User: The target is an NlpC/P60 family protein from Candidatus Marinimicrobia: MNRYKNTLTVLITLIILSGCAGMKPSPKYTSDKSGSRKSSPVANRKSKNMPPLSVATRLSSPIKLSMLNSINRYKGVPYKWGGDTMKGMDCSGFTMKVYGESANKTIPHHAASQYKLGTKVSRKRLKFGDLVFFRDIESKGVSHVGIYIGNEEFVHASLSKGVVTSSMKQPYYAKRYVSARRLLR

The starting design is a 66-residue minibinder: QEEEEEEEEEQQELLRQMRELVKRLRENPTQEDRREFMKLFKKAMKFPPNVRRVALDLYARFLAAQ

Folding the sequences together gives this model.
């Protein structure tokens, strides 16, 4: 019980509203800090030693390992509308943090905006790391996103379970599936 | 198994409806929406901790929208 009261009495933080979509309440509400990373992704300038795009996807590249580690770190983080920290994340906050820290790729804190990135990927061609999108979960339209991890499974910040692995075959997700986007080659 | 998936769907839809009501109350407060939110909140507080935590966050936002 005390935990719930403490959650309620953290009034300052809770009053700072935000949309899950990172719409415009992009206030620093989330700036508890990305702390230790501090690394601005300077992705643009260090790709010299990267393997060719197709090789990175097929060879379990350092990016894949880094992404697996990032995903595992966030498993269990509770859902929080507008969140992007270990104290709470929404769906696009989770994918944004994973991509930022594991692939040095900045993506917006907004599921519908993420849906416009990269290359469209058919369900049968999904690979680890692809973003998978769903409609009508947090709100009407494309509102939910996760990271495909193989075997018809994806990791996402679920409204009811926080950051968790779910099956794309589960009826709730299957009937709301929209499409996928590939940002890593 | 199937019961867990059905409960998860119920929990997801409940939280979505609560979130939508908070948004509507911020734009156009009505007593009907306030009553509906409280009905859903009471239901949400009977679910496991992850659901209750989200419901409490939405409740704080509901109070701020009044």
């Amino acid at each position: 019980m005390n935990r719930y009261k403490n959650t309620l009495t953290v009034l300052i933080t809770l009053i700072i509203l935000s949309g899950c979509a990172g719409m415009k309440p992009s206030p620093k509400y989330t700036s508890d800090k990305s702390g230790s990373r501090k690394s601005s992704p300077v992705a643009n300038r260090k790709s010299k030693n990267m393997p060719p795009l197709s090789v990175a996807t097929r060879l379990s590249s350092p990016i894949k390992l880094s992404m697996l580690n990032s995903i595992n770190r966030y498993k269990g983080v509770p859902y929080k509308w507008g969140g992007d920290t270990m104290k709470g994340m929404d769906c696009s906050g989770f994918t944004m943090k994973v991509y930022g820290e594991s692939a040095n790729k900045t993506i917006p804190h907004h599921a519908a905006s993420q849906y416009k990135l990269g290359t469209k990927v058919s369900r049968k061609r999904l690979k680890f790391g692809d973003l998978v999108f769903f409609r009508d979960i947090e709100s009407k339209g494309v509102s939910h996103v996760g990271i495909y991890i193989g075997n018809e499974e994806f990791v996402h910040a679920s409204l009811s379970k926080g950051v968790v692995t779910s099956s794309m075959k589960q009826p709730y997700y299957a009937k709301r599936y929209v499409s996928a986007r590939r940002l890593l080659r | 198994q199937e019961e867990e998936e059905e409960e998860e769907e119920e929990q997801q839809e409940l939280l979505r409806q609560m979130r939508e009501l908070v948004k509507r109350l911020r734009e156009n407060p009505t007593q009907e929406d306030r009553r509906e939110f409280m009905k859903l909140f009471k239901k949400a507080m009977k679910f496991p901790p992850n659901v209750r935590r989200v419901a409490l966050d939405l409740y704080a936002r509901f109070l701020a929208a009044q």

Where do they meet?

Model: The binder's first and third helices face target loops carrying Tyr79 to Trp81, Ile137 and Glu138, and Leu159 and Ser160, along with nearby Lys161, Gln170, Tyr172 and Tyr173. All structures and binding outcomes here are computed, not measured in a lab. Each variant changes binder residues in the current lead, the best design so far.

User: Is glutamate 5 to glutamine a neutral change as far as binding goes?

Model: No, it's predicted to be detrimental. Either side chain rests against target Gln170, so that contact doesn't explain the loss, though the binder shifts position. Glu5 stays.

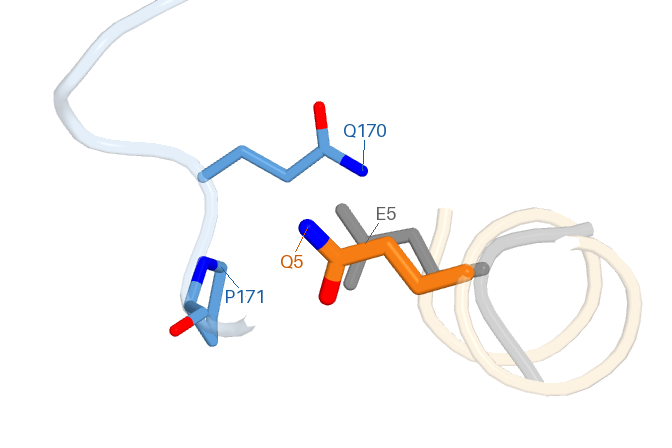
Glutamate 5 to glutamine near target Gln170 and Pro171, with the old side chain gray, the new one orange and target residues blue. In every panel, a dashed line is a polar contact in that particular model; the description keeps to bonds found in a majority of the models.

User: Does arginine 52 to tyrosine, with arginine 53 to phenylalanine, reduce how well the binder holds on?

Model: Yes, the predicted hold is greatly reduced. In the current lead, Arg53 lies against target Pro78, while Arg52 has no consistent partner. The variant can't be placed reliably on the target, and neither change can be blamed alone.

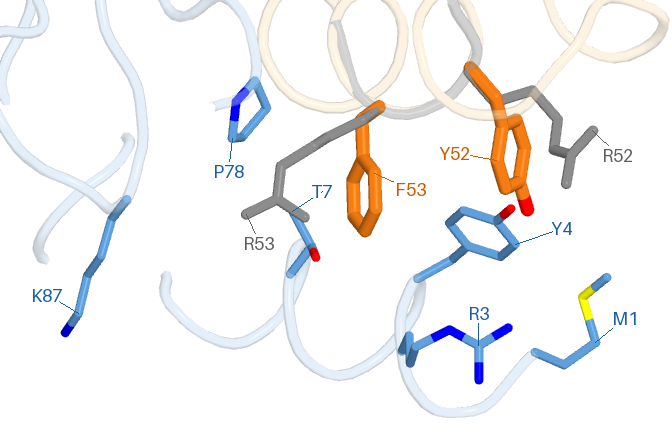
Arginine 52 to tyrosine and arginine 53 to phenylalanine, overlaid on the earlier pose near target Pro78 and Lys87.

User: Judge the lysine variant, arginine 19 to lysine: does binding drop?

Model: No, predicted binding climbs sharply, and this becomes the current lead. Binder Arg19 touches target Trp81 and hydrogen-bonds to the Glu138 backbone. In a shifted pose, lysine keeps the Trp81 contact, hydrogen-bonds to target Tyr79 and forms a salt bridge with Glu138, though binder Asn50 eases off target Lys161. The charge is unchanged, so lysine's compact tip probably fits between these partners better.

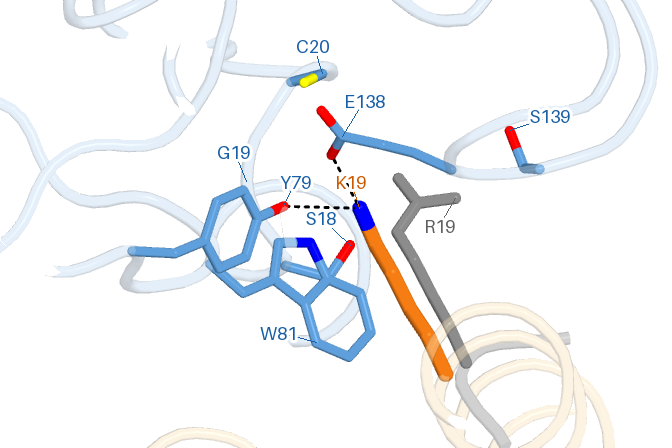
Arginine 19 to lysine among target Tyr79, Trp81 and Glu138.

User: Is asparagine 50 to arginine neutral?

Model: No, it's predicted to be highly detrimental. Binder Asn50 only grazes target Ser160 and Lys161. Arginine settles against Lys161 and the pose moves, but the contacts give no clear reason for so large a loss.

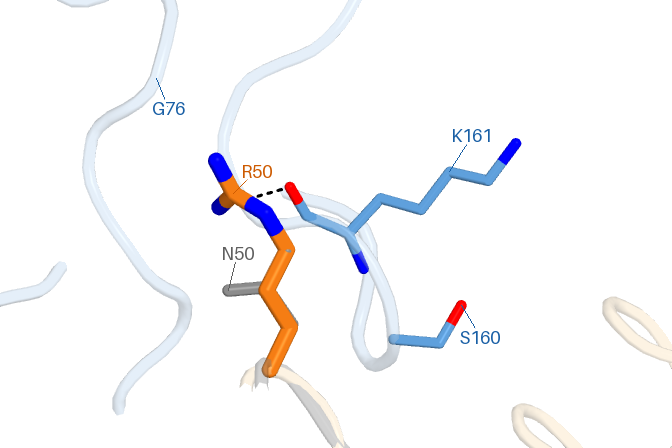
Asparagine 50 to arginine beside target Ser160 and Lys161.

User: Does arginine 16 to phenylalanine, with aspartate 57 to glutamine, loosen the hold?

Model: No, the modelled hold is about the same, so neither is adopted here. Binder position 16 moves from target Ile137 and Glu138 to Asp136, Ser139 and Lys140. Binder Gln57 touches target Lys80 and Trp81 but lacks aspartate's salt bridge to Lys80. The pose shifts, and binder Lys19 loses its salt bridge as new hydrogen bonds form elsewhere, so gains and losses may cancel.

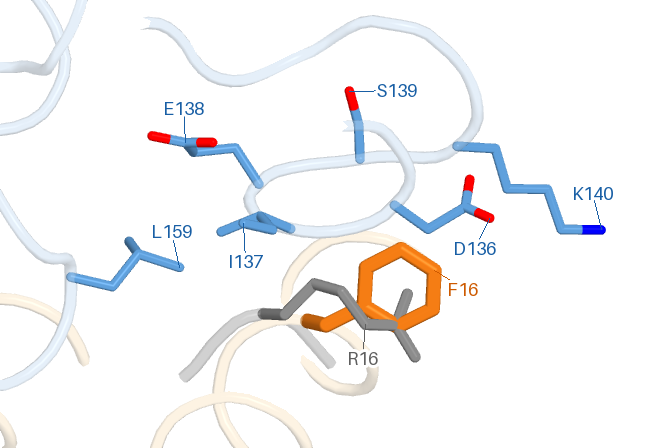
Arginine 16 to phenylalanine beside the target loop from Asp136 to Lys140.

User: Judge arginine 16 to phenylalanine with arginine 61 to histidine: does binding drop?

Model: No, it climbs in the prediction, and both join the current lead. Binder Phe16 spans target Asp136 through Lys140, where arginine reaches only Ile137 and Glu138, and binder Glu20 and Lys23 gain hydrogen bonds to that loop. Binder His61 still touches target Trp81, giving up a backbone hydrogen bond but removing a positive charge near target Lys80. Broader packing and less repulsion could both contribute.

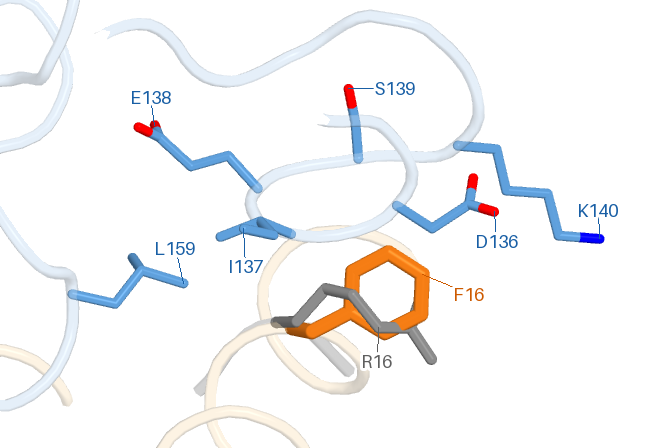
Arginine 16 to phenylalanine with target Asp136 through Lys140 and Leu159.

User: Is glutamine 12 to leucine neutral for binding?

Model: Yes, it's predicted to be roughly neutral, and the current lead keeps Gln12. Glutamine hydrogen-bonds to target Ser158 and Ser160. Leucine can't, but it stays against target Ser160 and Tyr172 and adds Leu159, so nonpolar packing may make up the difference.

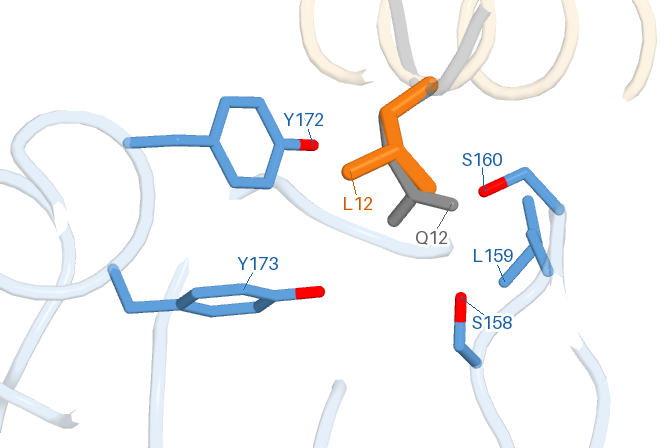
Glutamine 12 to leucine near target Ser158, Leu159, Ser160 and Tyr172.

User: Does glutamate 20 to arginine, with aspartate 57 to asparagine, weaken the hold?

Model: Yes, the computed hold is reduced. Binder Glu20 hydrogen-bonds to the backbone of target Lys140, whereas arginine puts a like charge beside that lysine. Binder Asn57 still touches target Lys80, but without the salt bridge. Both changes make the binder more positive near a target lysine, a plausible cost.

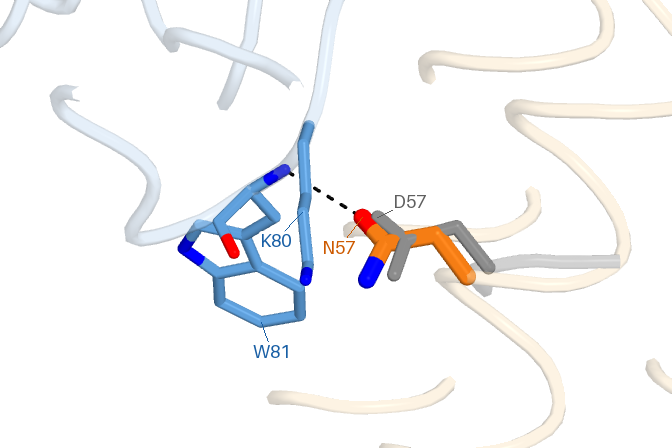
Aspartate 57 to asparagine beside target Lys80 and Trp81.

User: Judge glutamate 13 to phenylalanine with aspartate 57 to tryptophan: does binding fall?

Model: Yes, predicted binding falls steeply. Binder Glu13 and Asp57 form salt bridges with target Arg176 and Lys80, respectively. Their replacements offer little in return: Phe13 only brushes target Tyr172, and Trp57 leans on target Trp81. The binder also shifts, and its Phe16 loses target Ile137 and Glu138.

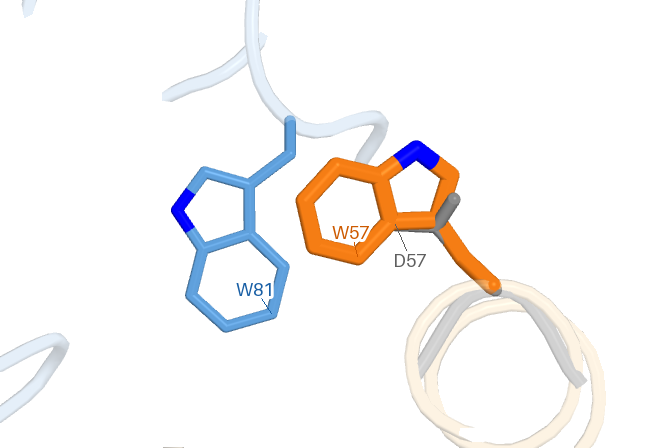
Aspartate 57 to tryptophan next to target Trp81.

User: Is aspartate 57 to glutamine neutral on its own?

Model: No, it's detrimental in the model. Glutamine preserves the contact with target Lys80 and the hydrogen bond to the Trp81 backbone, but not the salt bridge. That suggests the negative charge itself matters, and Asp57 stays.

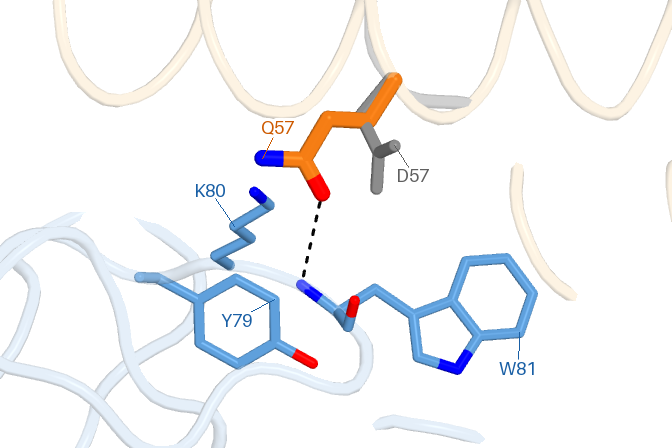
Aspartate 57 to glutamine with target Tyr79, Lys80 and Trp81.

User: Does phenylalanine 16 to leucine, with arginine 26 to tryptophan, reduce the binder's hold?

Model: Yes, the expected hold is much weaker. Binder Leu16 reaches only Ile137 and Glu138 of the target loop that phenylalanine spans, and binder Glu20 and Lys23 lose their hydrogen bonds there. Binder Arg26 rests on target Trp81, while tryptophan finds no lasting contact. Either change could be responsible.

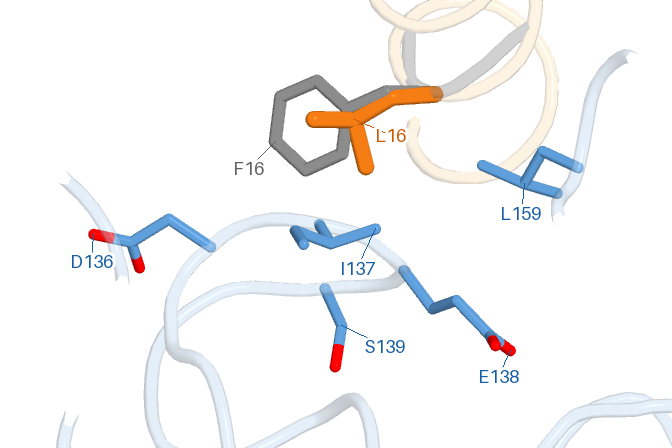
Phenylalanine 16 to leucine beside target Asp136 through Ser139.

User: Judge leucine 15 to phenylalanine with glutamate 20 to tyrosine: does binding drop?

Model: Yes, it's predicted to drop. Binder Phe15 meets target Leu159 and Ser160 just as leucine does, but Tyr20 gives up glutamate's contacts with target Ser139 and Lys140. The pose moves and binder Lys23 also leaves Ser139, so a looser grip on that loop may be the cause.

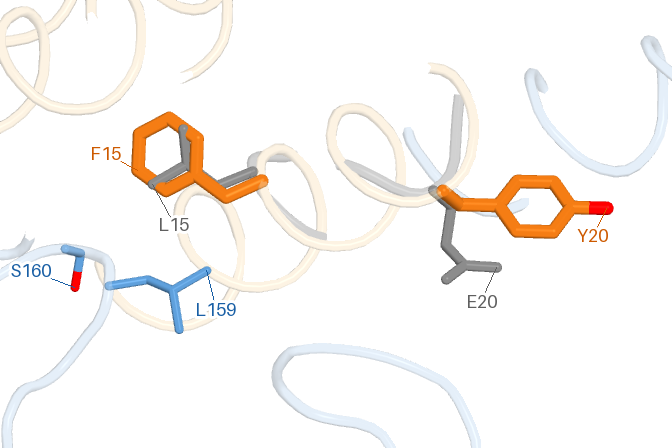
Leucine 15 to phenylalanine and glutamate 20 to tyrosine, with target Leu159 and Ser160.

User: Is lysine 19 to aspartate, with aspartate 57 to tyrosine, a neutral pair?

Model: No, it's predicted to be severely detrimental. No dependable bound arrangement emerges, so the new contacts are unknown. The current lead's Lys19 and Asp57 pair with target Glu138 and Lys80. Neither replacement can supply those salt bridges, and aspartate might repel Glu138.

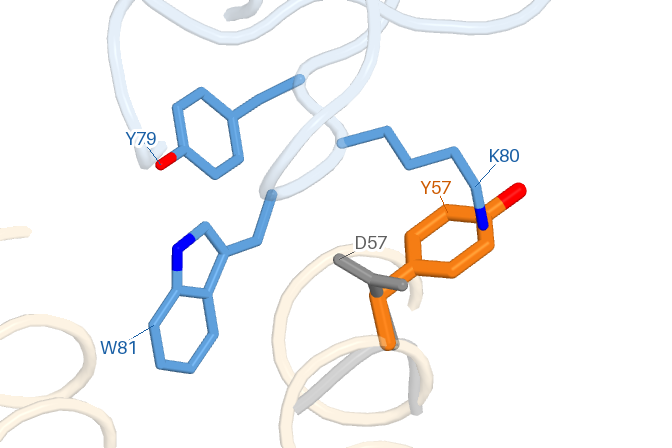
Aspartate 57 to tyrosine, overlaid on the earlier pose near target Tyr79, Lys80 and Trp81.

User: Does phenylalanine 16 to leucine alone loosen the hold?

Model: Yes, the predicted hold is far looser. Contact again shrinks to target Ile137 and Glu138, and binder Lys23, Arg53 and Asp57 lose contacts too. This isolates position 16: being hydrophobic isn't enough, and the broad ring probably covers the loop in a way leucine can't.

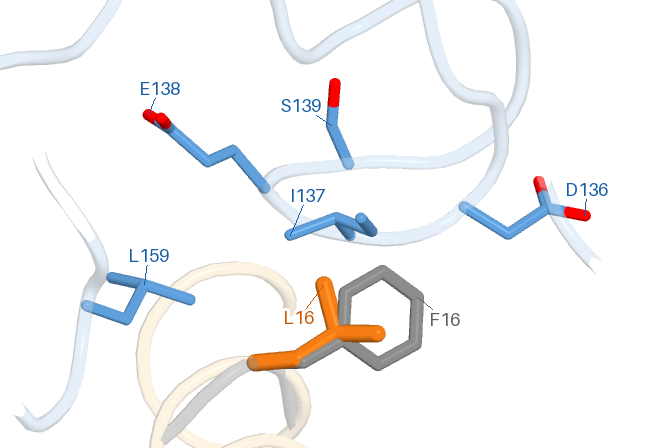
Phenylalanine 16 to leucine near target Ile137, Glu138 and Leu159.

User: Judge asparagine 50 to arginine with leucine 58 to phenylalanine: does binding drop?

Model: No, modelled binding climbs, and both enter the current lead. Binder Arg50 lies along target Ser160 and Lys161, which asparagine only skims, and hydrogen-bonds to the Lys161 backbone. Binder Phe58 adds target Tyr79 to leucine's Trp81 contact. Elsewhere, binder Val51 gains target Ser160, and binder Leu56 gains target Ile16. Since Arg50 alone fares badly in an earlier lead, it may depend on its surroundings, or Phe58 may outweigh its cost.

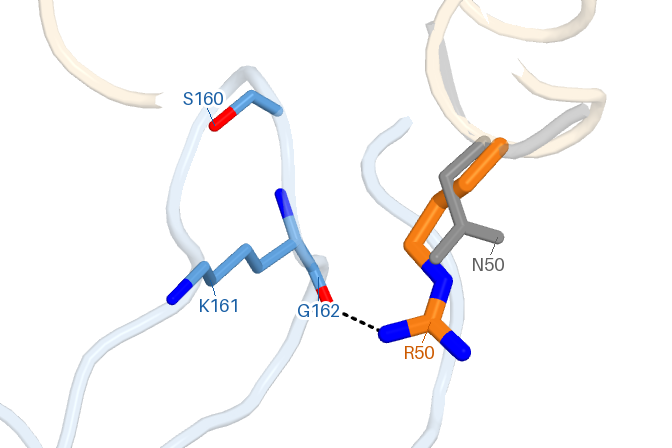
Asparagine 50 to arginine alongside target Ser160, Lys161 and Gly162.

User: Is glutamine 12 to arginine, with leucine 63 to lysine, neutral?

Model: No, the pair is computed to be detrimental. Binder Arg12 keeps target Tyr172 but loses Ser158 and Ser160, and binder Glu5 and Glu8 lose target Gln170. Binder Leu63 sits against target Thr9 and Ile12, while lysine has no stable partner. Both sites lose packing, and their effects can't be separated.

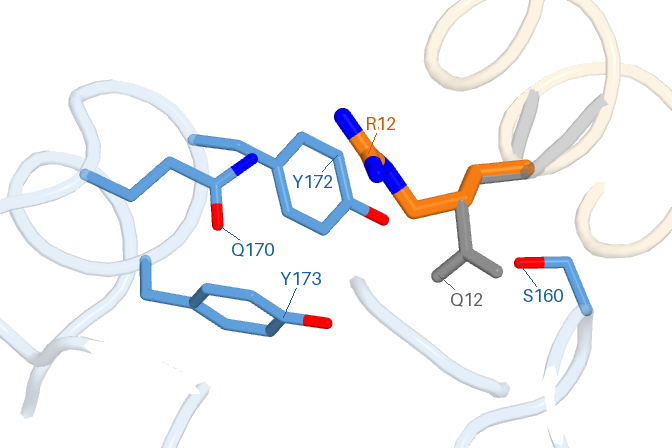
Glutamine 12 to arginine near target Ser160, Gln170, Tyr172 and Tyr173.

User: Does glutamate 5 to glutamine, with valine 54 to tryptophan, reduce the hold?

Model: Yes, the predicted hold is greatly reduced, and the binder's placement becomes uncertain. In the current lead, Glu5 touches target Gln170 and Val54 touches target Tyr79. Tryptophan may be too bulky there, but Gln5 is unfavorable by itself in the starting design, so it may share the blame.

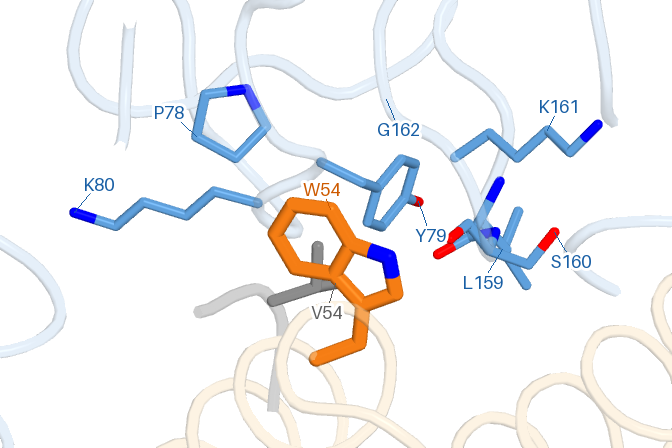
Valine 54 to tryptophan among target Pro78, Tyr79, Ser160 and Lys161.

User: Which design comes out best overall?

Model: The one combining arginine 16 to phenylalanine, arginine 19 to lysine, asparagine 50 to arginine, leucine 58 to phenylalanine and arginine 61 to histidine. It is predicted to bind far better than the start, with a confidently modelled interface.

Its sequence is: QEEEEEEEEEQQELLFQMKELVKRLRENPTQEDRREFMKLFKKAMKFPPRVRRVALDFYAHFLAAQ

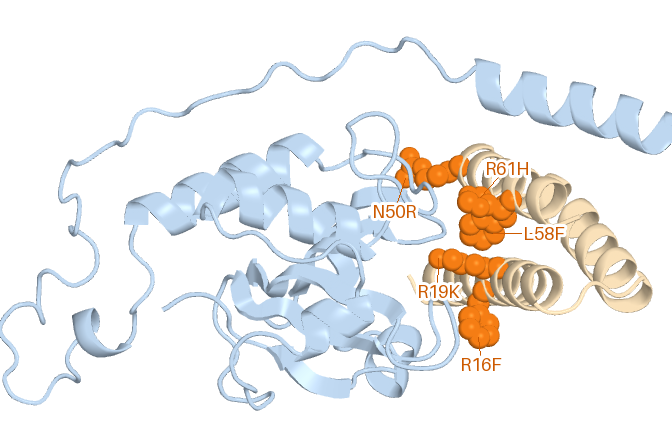
The whole final complex, with the target pale blue, the binder pale orange and side chains that differ from the start as orange spheres.

User: What does this target want from a binder?

Model: On the binder's first helix, the predictions favor lysine at 19, linking target Tyr79, Trp81 and Glu138, and phenylalanine at 16, covering target Asp136 to Lys140 with support from binder Glu20 and Lys23. Position 12 accepts glutamine or leucine against target Ser160 and Tyr172, and position 5 does better with glutamate than glutamine.

On the third helix, they favor a negative charge at 57, facing target Lys80. Binder Phe58 and His61 against target Trp81, and binder Arg50 along target Ser160 and Lys161, belong to the best combination, though each shows a gain only when paired with another change.

The predictions argue against shrinking binder position 16 to leucine or neutralizing 57. More tentatively, because the evidence comes from paired changes, they disfavor trading charged interface residues for aromatics at 13, 19, 20, 26 or 53 where tested, putting a bulky ring at 54, and adding positive charge at 12, 20 or 63.